User: The target is a cyclic nucleotide-binding domain-containing protein from Euteleostomi. Its largely helical site mixes hydrophobic side chains with charged and small polar ones. How can a binder cover the former while satisfying the latter?

Target: MQFYNYRWARTRGVDSDLLFSDTPSCMKIELFARIAVNLMKKQRMFTHLSDTFLRHMSTKMKLKSYTPGEYLAMKGDIGTEMFLILHGKVSVKKFGADHKEVVEHLVPGNSYGTVFLIKRMSFPESVIAENYVDILTLSKDDFVEIGSFYPEVMSKLLKRAVHLYGY

Starting minibinder: SKSKYKRILKLLMNVEDLEDYAEVMELYNEIDYDFEDDEDFSPEEKKKKKKKNKKLEEKVLKKLEKIHAKQ

Computed backbone of the complex, before any changes:
Amino acid sequence: MQFYNYRWARTRGVDSDLLFSDTPSCMKIELFARIAVNLMKKQRMFTHLSDTFLRHMSTKMKLKSYTPGEYLAMKGDIGTEMFLILHGKVSVKKFGADHKEVVEHLVPGNSYGTVFLIKRMSFPESVIAENYVDILTLSKDDFVEIGSFYPEVMSKLLKRAVHLYGY
Amino acid sequence: SKSKYKRILKLLMNVEDLEDYAEVMELYNEIDYDFEDDEDFSPEEKKKKKKKNKKLEEKVLKKLEKIHAKQ
């Protein structure tokens, strides 16, 4: 019962058969946008930004899925996307003060790599799927494209990024 | 123009050096994109702000192009 309810809840948000078979295109876009916008509003980078901007960003987000043990990114890769976790659990491997490996976990509703959208940097750690993982991704290229239509939003966002990530 | 602003964003989002980024952001932050919502500005004042923004954007773009030439 819980597995079927979980799968039903998971697939209802991103079920391709429901999205393409009998739902009008405008309704499918609205459902996808609602899910993505709600997740983005939980991120400190995107709070209190215009709904129009966030909805525009949501139209460019892509669903990606990973099997257990698959790498989402390796340490040293240039960051070109941010990720929003929809389902599953992601491991982020770091080194602690004593040079021992410390594993952090990301769960649904968490994000990774918002800083990659605003500056060029590499992944400081590897990011690995612990189980079956679904994410929404937004590319830097799409972020720049969308941001070019919202200079007032981008100015607010860039000033906020300085505060969040430091000079 | 929108194409100039898009190029500014693309170059700005790909600066590698933190000191270069901070210098550009000081100049970028002089640009005022929020004046459209201010009811105290006349159409003529809004036109002057747009012209000032264009000049500032040209300065920002030139600085960014110089930074990327050395990267």

Reply: Burying nonpolar surface generally helps, while burying an unpaired charge costs energy. Every structure and outcome here is a computed prediction, with no experiment behind it. Residues numbered above 100 are the target's, and the rest are the binder's. Each candidate is compared with the parent, the best design so far.

User: What happens with Tyr5 to Ala, in helix 1?

Reply: It is a much poorer predicted binder. Tyr5 rests against Ser148 and Pro151, and with alanine the model finds no reliable placement. A methyl group probably cannot replace the ring's broad surface.

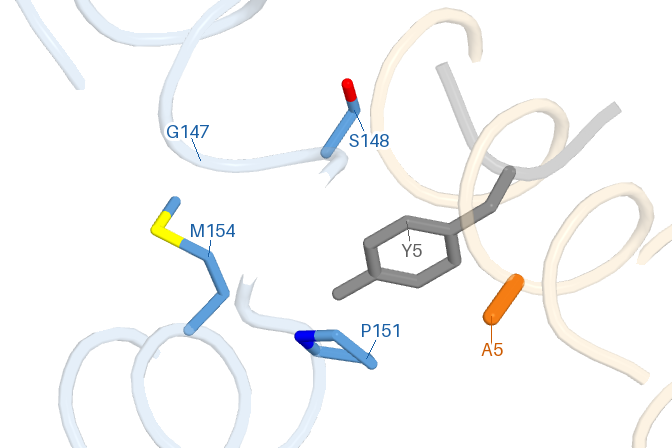
Tyr5 to Ala near Ser148 and Pro151, with the old side chain gray, the new one orange and target residues blue. Only one of the repeated predictions is pictured each time, with dashes for its possible hydrogen bonds; the description keeps to bonds found in a majority of the models.

User: And Asp34 to Lys, in a loop?

Reply: That comes out far behind in the prediction. Asp34 only grazes Glu152, yet the candidate has no dependable pose. Lysine might seem a natural partner for glutamate, and the contacts don't explain the loss.

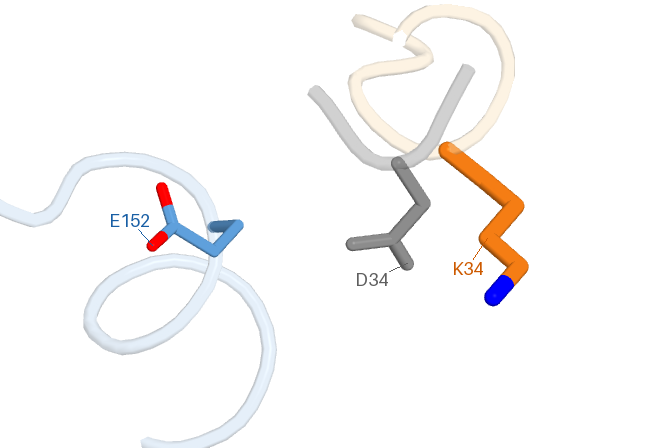
Asp34 to Lys beside Glu152, overlaid on the parent's pose.

User: Leu9 to Val, in helix 1?

Reply: This is a far poorer predicted binder. Leu9 lies against Gly147, Ser148 and Met154, while the valine version cannot be confidently placed. Shorter and less suited to helices, valine may fail to fill the space over the glycine.

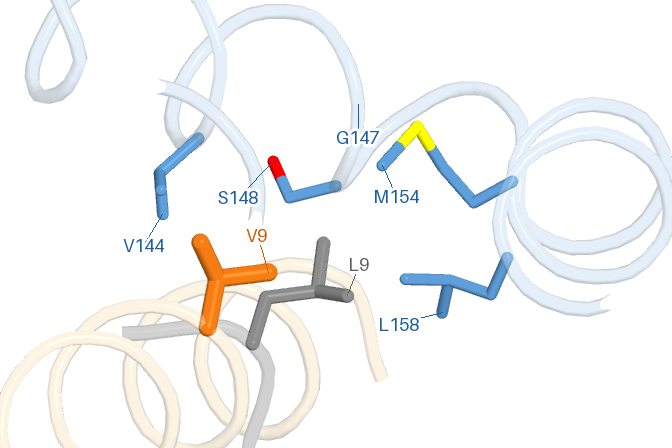
Leu9 to Val near Gly147, Ser148 and Met154, overlaid on the parent's pose.

User: Met13 to Leu, on the same helix?

Reply: It comes out ahead in the prediction and becomes the parent. Leucine keeps methionine's packing on Ile118 and Phe143 and the backbone hydrogen bond to Lys140. The Met154 contact and a backbone bond with Arg120 disappear, and Leu9 leaves Ser148. Perhaps the less flexible leucine settles into this hydrophobic patch more cheaply.

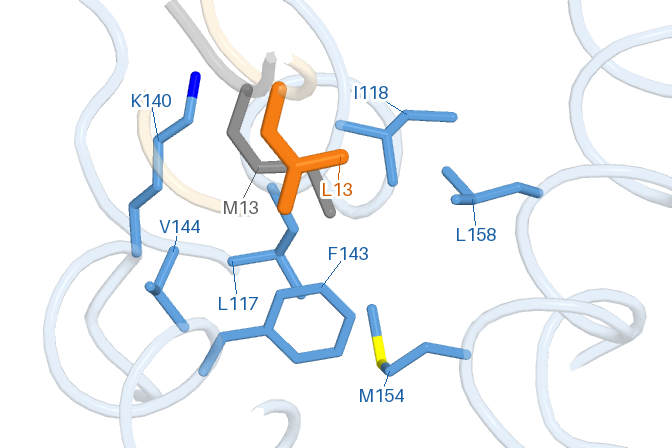
Met13 to Leu among Ile118, Lys140, Phe143 and Met154.

User: What about Tyr5 to Phe?

Reply: The candidate is a poorer predicted binder. The ring still meets Ser148 and Pro151 and adds Met154, while Met25 reaches Leu158. Tyrosine's hydroxyl may suit this partly polar spot, though it shows no specific hydrogen bond.

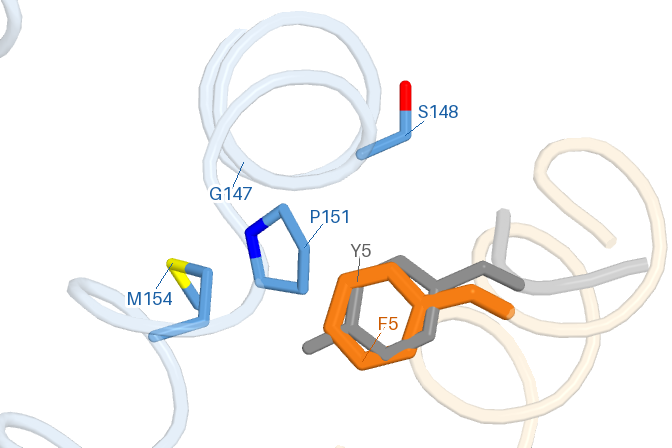
Tyr5 to Phe beside Ser148, Pro151 and Met154.

User: Leu13 to Glu?

Reply: It falls far behind in the prediction. Leucine's fit against Ile118 and Phe143 gives way to an uncertain pose, probably because a carboxylate is costly to bury there, even with Lys140 nearby.

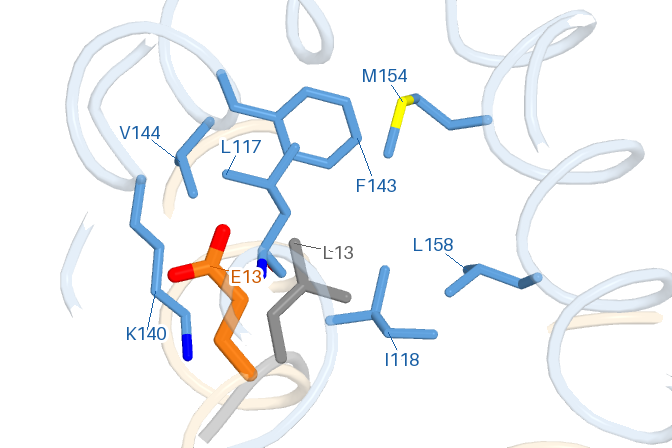
Leu13 to Glu near Ile118, Lys140 and Phe143, overlaid on the parent's pose.

User: How does Leu9 to Met fare?

Reply: It is a poorer predicted binder. Methionine keeps Met154 but trades Gly147 for Leu158, suggesting that an unbranched chain covers the glycine less snugly.

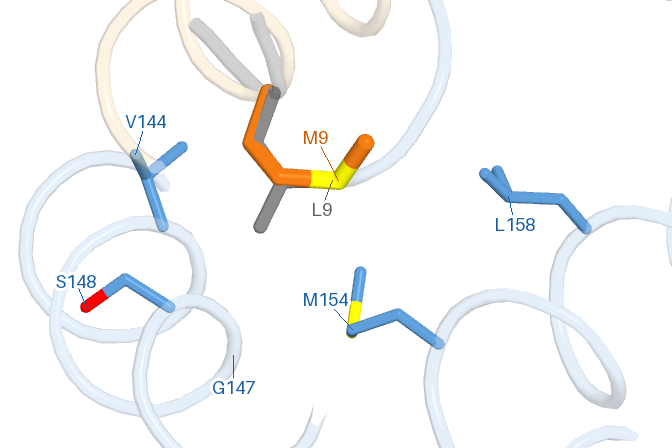
Leu9 to Met near Gly147, Met154 and Leu158.

User: And Leu9 to Phe?

Reply: Phenylalanine comes out far behind in the prediction. It adds Val144 and Ser148 to leucine's contacts. Lys10 and Leu13 also reach Val144, and Lys10 pairs with Glu145, but Lys2 leaves Phe149, Lys6 stops packing on Glu145, and Asn14 loses its hydrogen bond to Lys140. The bulky ring seems to shift the helix.

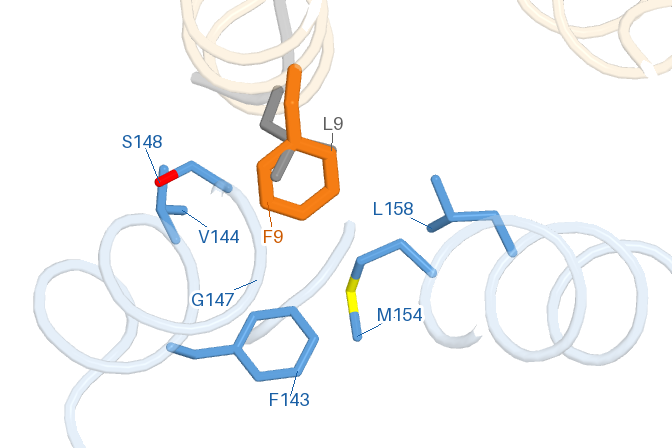
Leu9 to Phe among Val144, Gly147, Ser148 and Met154.

User: Tyr33 to Asp, in the loop after helix 2?

Reply: That makes a much poorer predicted binder. Tyr33 covers Pro151 and Glu152, whereas aspartate holds no lasting contact and may be repelled by the glutamate. New packing by Leu9, Leu12 and Asn14 does not compensate.

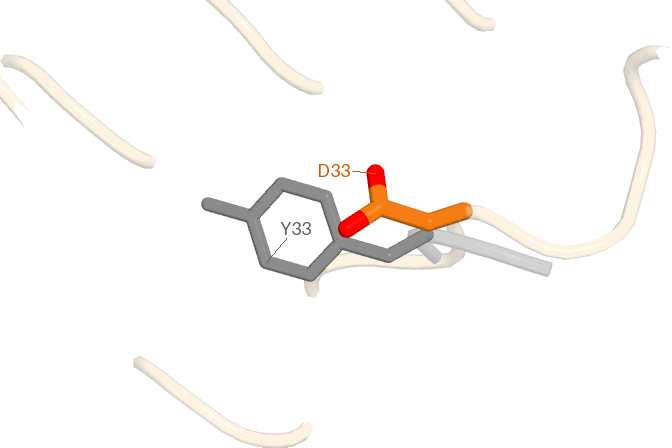
Tyr33 to Asp, with the parent overlaid on the new pose and no target residue near enough to draw.

User: What about Tyr33 to Ala?

Reply: It too lands far behind in the prediction. Alanine merely brushes Pro151, Glu152 and Ser155, and Tyr28 loses its packing and hydrogen bond with Ser155. Since alanine is uncharged, the missing ring likely matters in both substitutions.

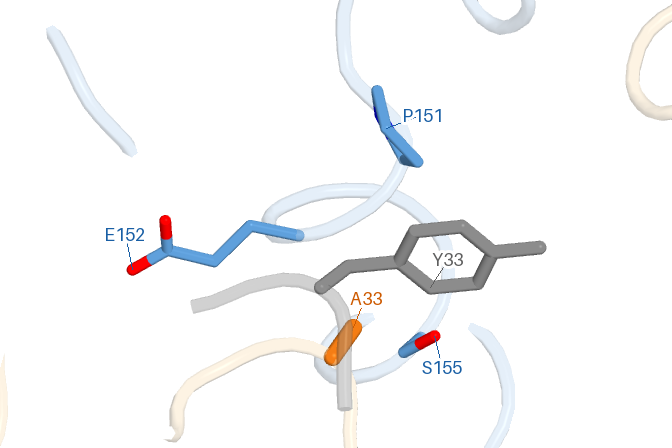
Tyr33 to Ala near Pro151, Glu152 and Ser155.

User: Lys10 to Arg together with Leu13 to Ala?

Reply: The pair gives a far poorer predicted binder. In the parent, Lys10 only skims Val144, while Leu13 sits against Ile118 and Phe143. The candidate has no trustworthy pose, and this comparison cannot separate the two substitutions.

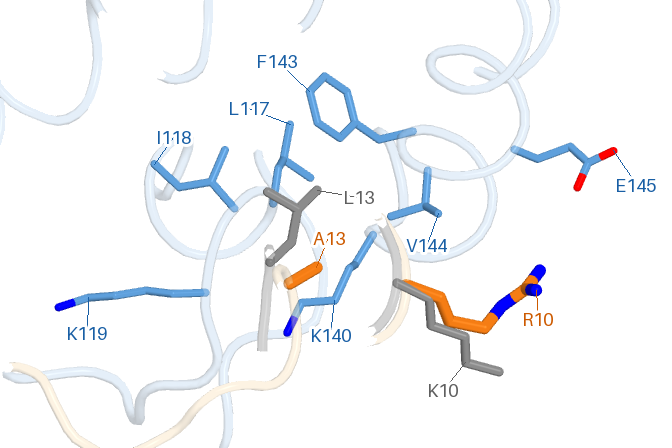
Lys10 to Arg and Leu13 to Ala near Ile118, Phe143 and Val144.

User: Then Leu13 to Ala alone?

Reply: It comes out far behind in the prediction, again without a settled pose. Trimming leucine is therefore enough for the loss, presumably by leaving Ile118 and Phe143 uncovered. Arg10's own effect remains unknown.

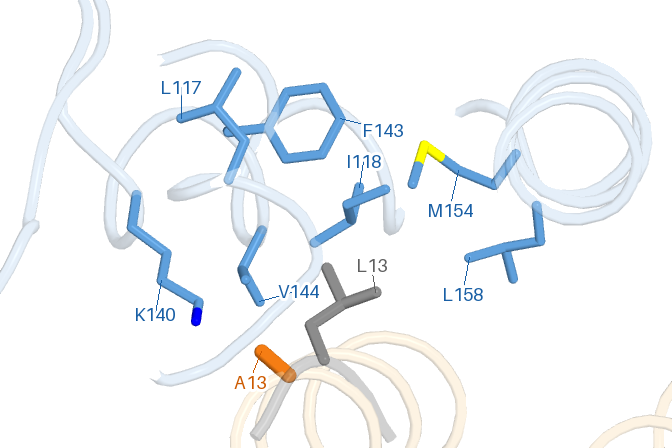
Leu13 to Ala near Ile118 and Phe143, overlaid on the parent's pose.

User: Lys6 to Leu, in helix 1?

Reply: This is a poorer predicted binder. Lys6 lies along Glu145 and Ser148, forming a salt bridge with the glutamate. Leucine touches Val144 and Ser148, and Leu9 regains Ser148, but that packing apparently cannot replace the charge pair.

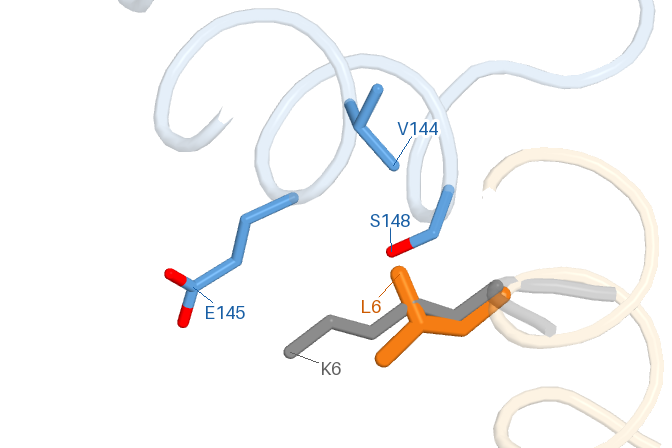
Lys6 to Leu beside Val144, Glu145 and Ser148.

User: Lys2 to Arg in helix 1, with Leu18 to Lys in helix 2?

Reply: Together they come out ahead in the prediction, and both pass into the parent. Arg2 keeps lysine's contact with Phe149, adds a salt bridge to Glu145, and packs and hydrogen-bonds with Ser148, as a guanidinium's several donors allow. Lys18 touches Tyr167 as leucine does and adds a hydrogen bond to Gly166's backbone. Either or both could be responsible.

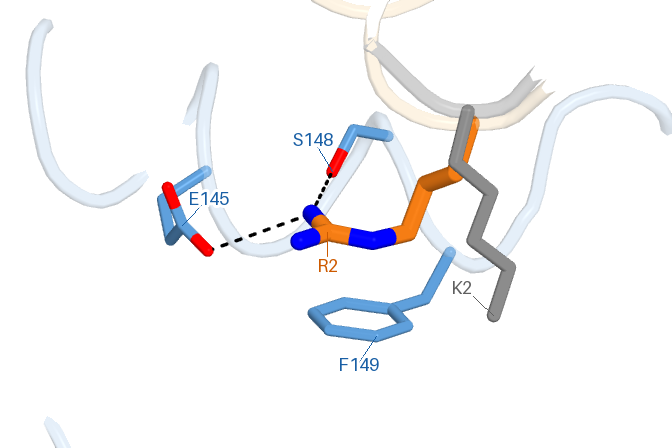
Lys2 to Arg beside Glu145, Ser148 and Phe149.

User: Lys6 to Asp with Leu9 to Tyr?

Reply: The combination is a much poorer predicted binder, with no credible pose. Aspartate replaces Glu145's salt-bridge partner with a like charge, and tyrosine may crowd Gly147 and Met154, where leucine fits. Their separate shares are unknown.

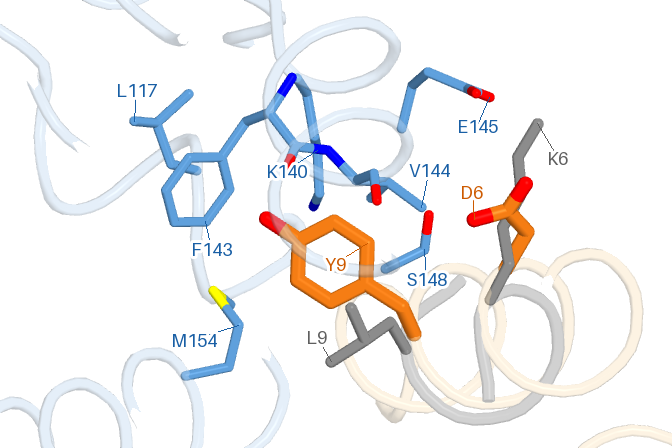
Lys6 to Asp and Leu9 to Tyr near Glu145, Ser148 and Met154, overlaid on the parent's pose.

User: Tyr28 to Lys, in helix 2?

Reply: It drops far behind in the prediction. Tyr28 packs against Ser155 and Leu158 and hydrogen-bonds to the serine. Lysine hardly reaches either, although Met25 picks up Leu158. A flexible, charged chain seems a poor substitute for the ring.

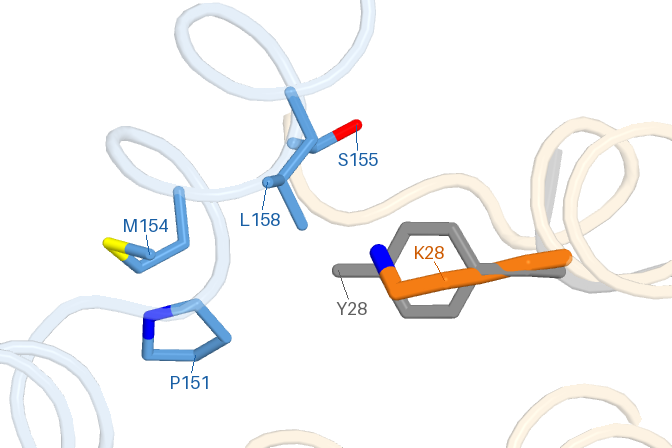
Tyr28 to Lys near Ser155 and Leu158.

User: And its neighbor, Asn29 to Leu?

Reply: That is a better predicted binder and becomes the parent. Asn29 only grazes Lys159 in the outgoing parent, while leucine packs against both Lys159 and Leu158, plausibly extending the hydrophobic interface. Leu13 also gains Leu158, and Tyr21 meets Lys119 and hydrogen-bonds to Ile118's backbone. Lys18 loses its Gly166 and Tyr167 contacts and Tyr28 its bond to Ser155, so those interactions appear dispensable.

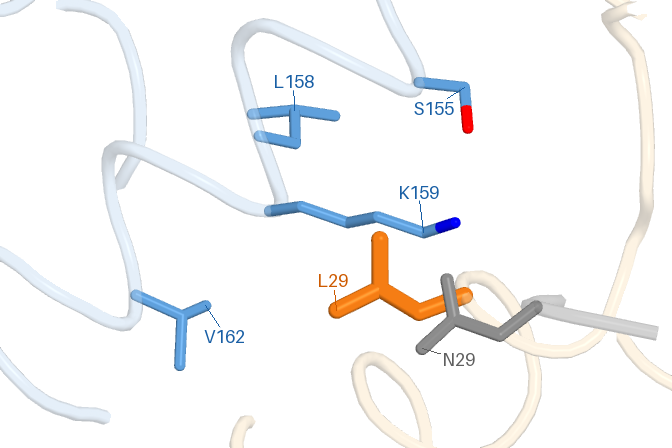
Asn29 to Leu beside Leu158 and Lys159.

User: Glu16 to Gln, in the loop between helices 1 and 2?

Reply: It comes out about level in the prediction, so the parent stays. Glutamine still lies against Arg120 but loses the salt bridge, which suggests that this charge pair contributes little.

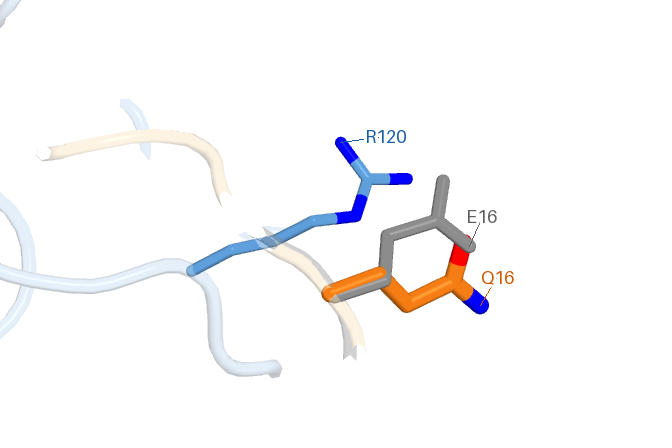
Glu16 to Gln beside Arg120.

User: Which design is best overall, and what does this target want?

Reply: The best carries Lys2 to Arg, Met13 to Leu, Leu18 to Lys and Asn29 to Leu. It is a far better predicted binder than the start, with a confidently modelled interface.

Final minibinder: SRSKYKRILKLLLNVEDKEDYAEVMELYLEIDYDFEDDEDFSPEEKKKKKKKNKKLEEKVLKKLEKIHAKQ

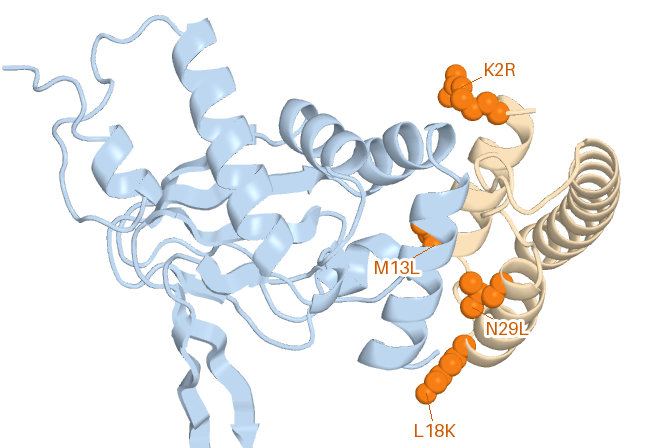
The final complex, with the target pale blue, the binder pale orange and the substituted side chains as orange spheres.

The predictions favor leucine at three binder positions: 9 against Gly147 and Met154, 13 against Ile118 and Phe143, and 29 against Leu158 and Lys159. They favor tyrosine at 5 and 33, both on Pro151, and at 28 on Leu158. Near Glu145 they favor positive charge, with lysine at 6 and possibly arginine at 2, whose benefit is not separated from Lys18's. Position 16 accepts glutamate or glutamine.

They disfavor smaller, bulkier or more flexible residues at 9, a small or acidic residue at 13, replacing those tyrosines, removing the positive charge at 6, and lysine in place of Asp34. Extra contacts alone do not make a better predicted binder here, and side-chain shape and charge appear to matter more.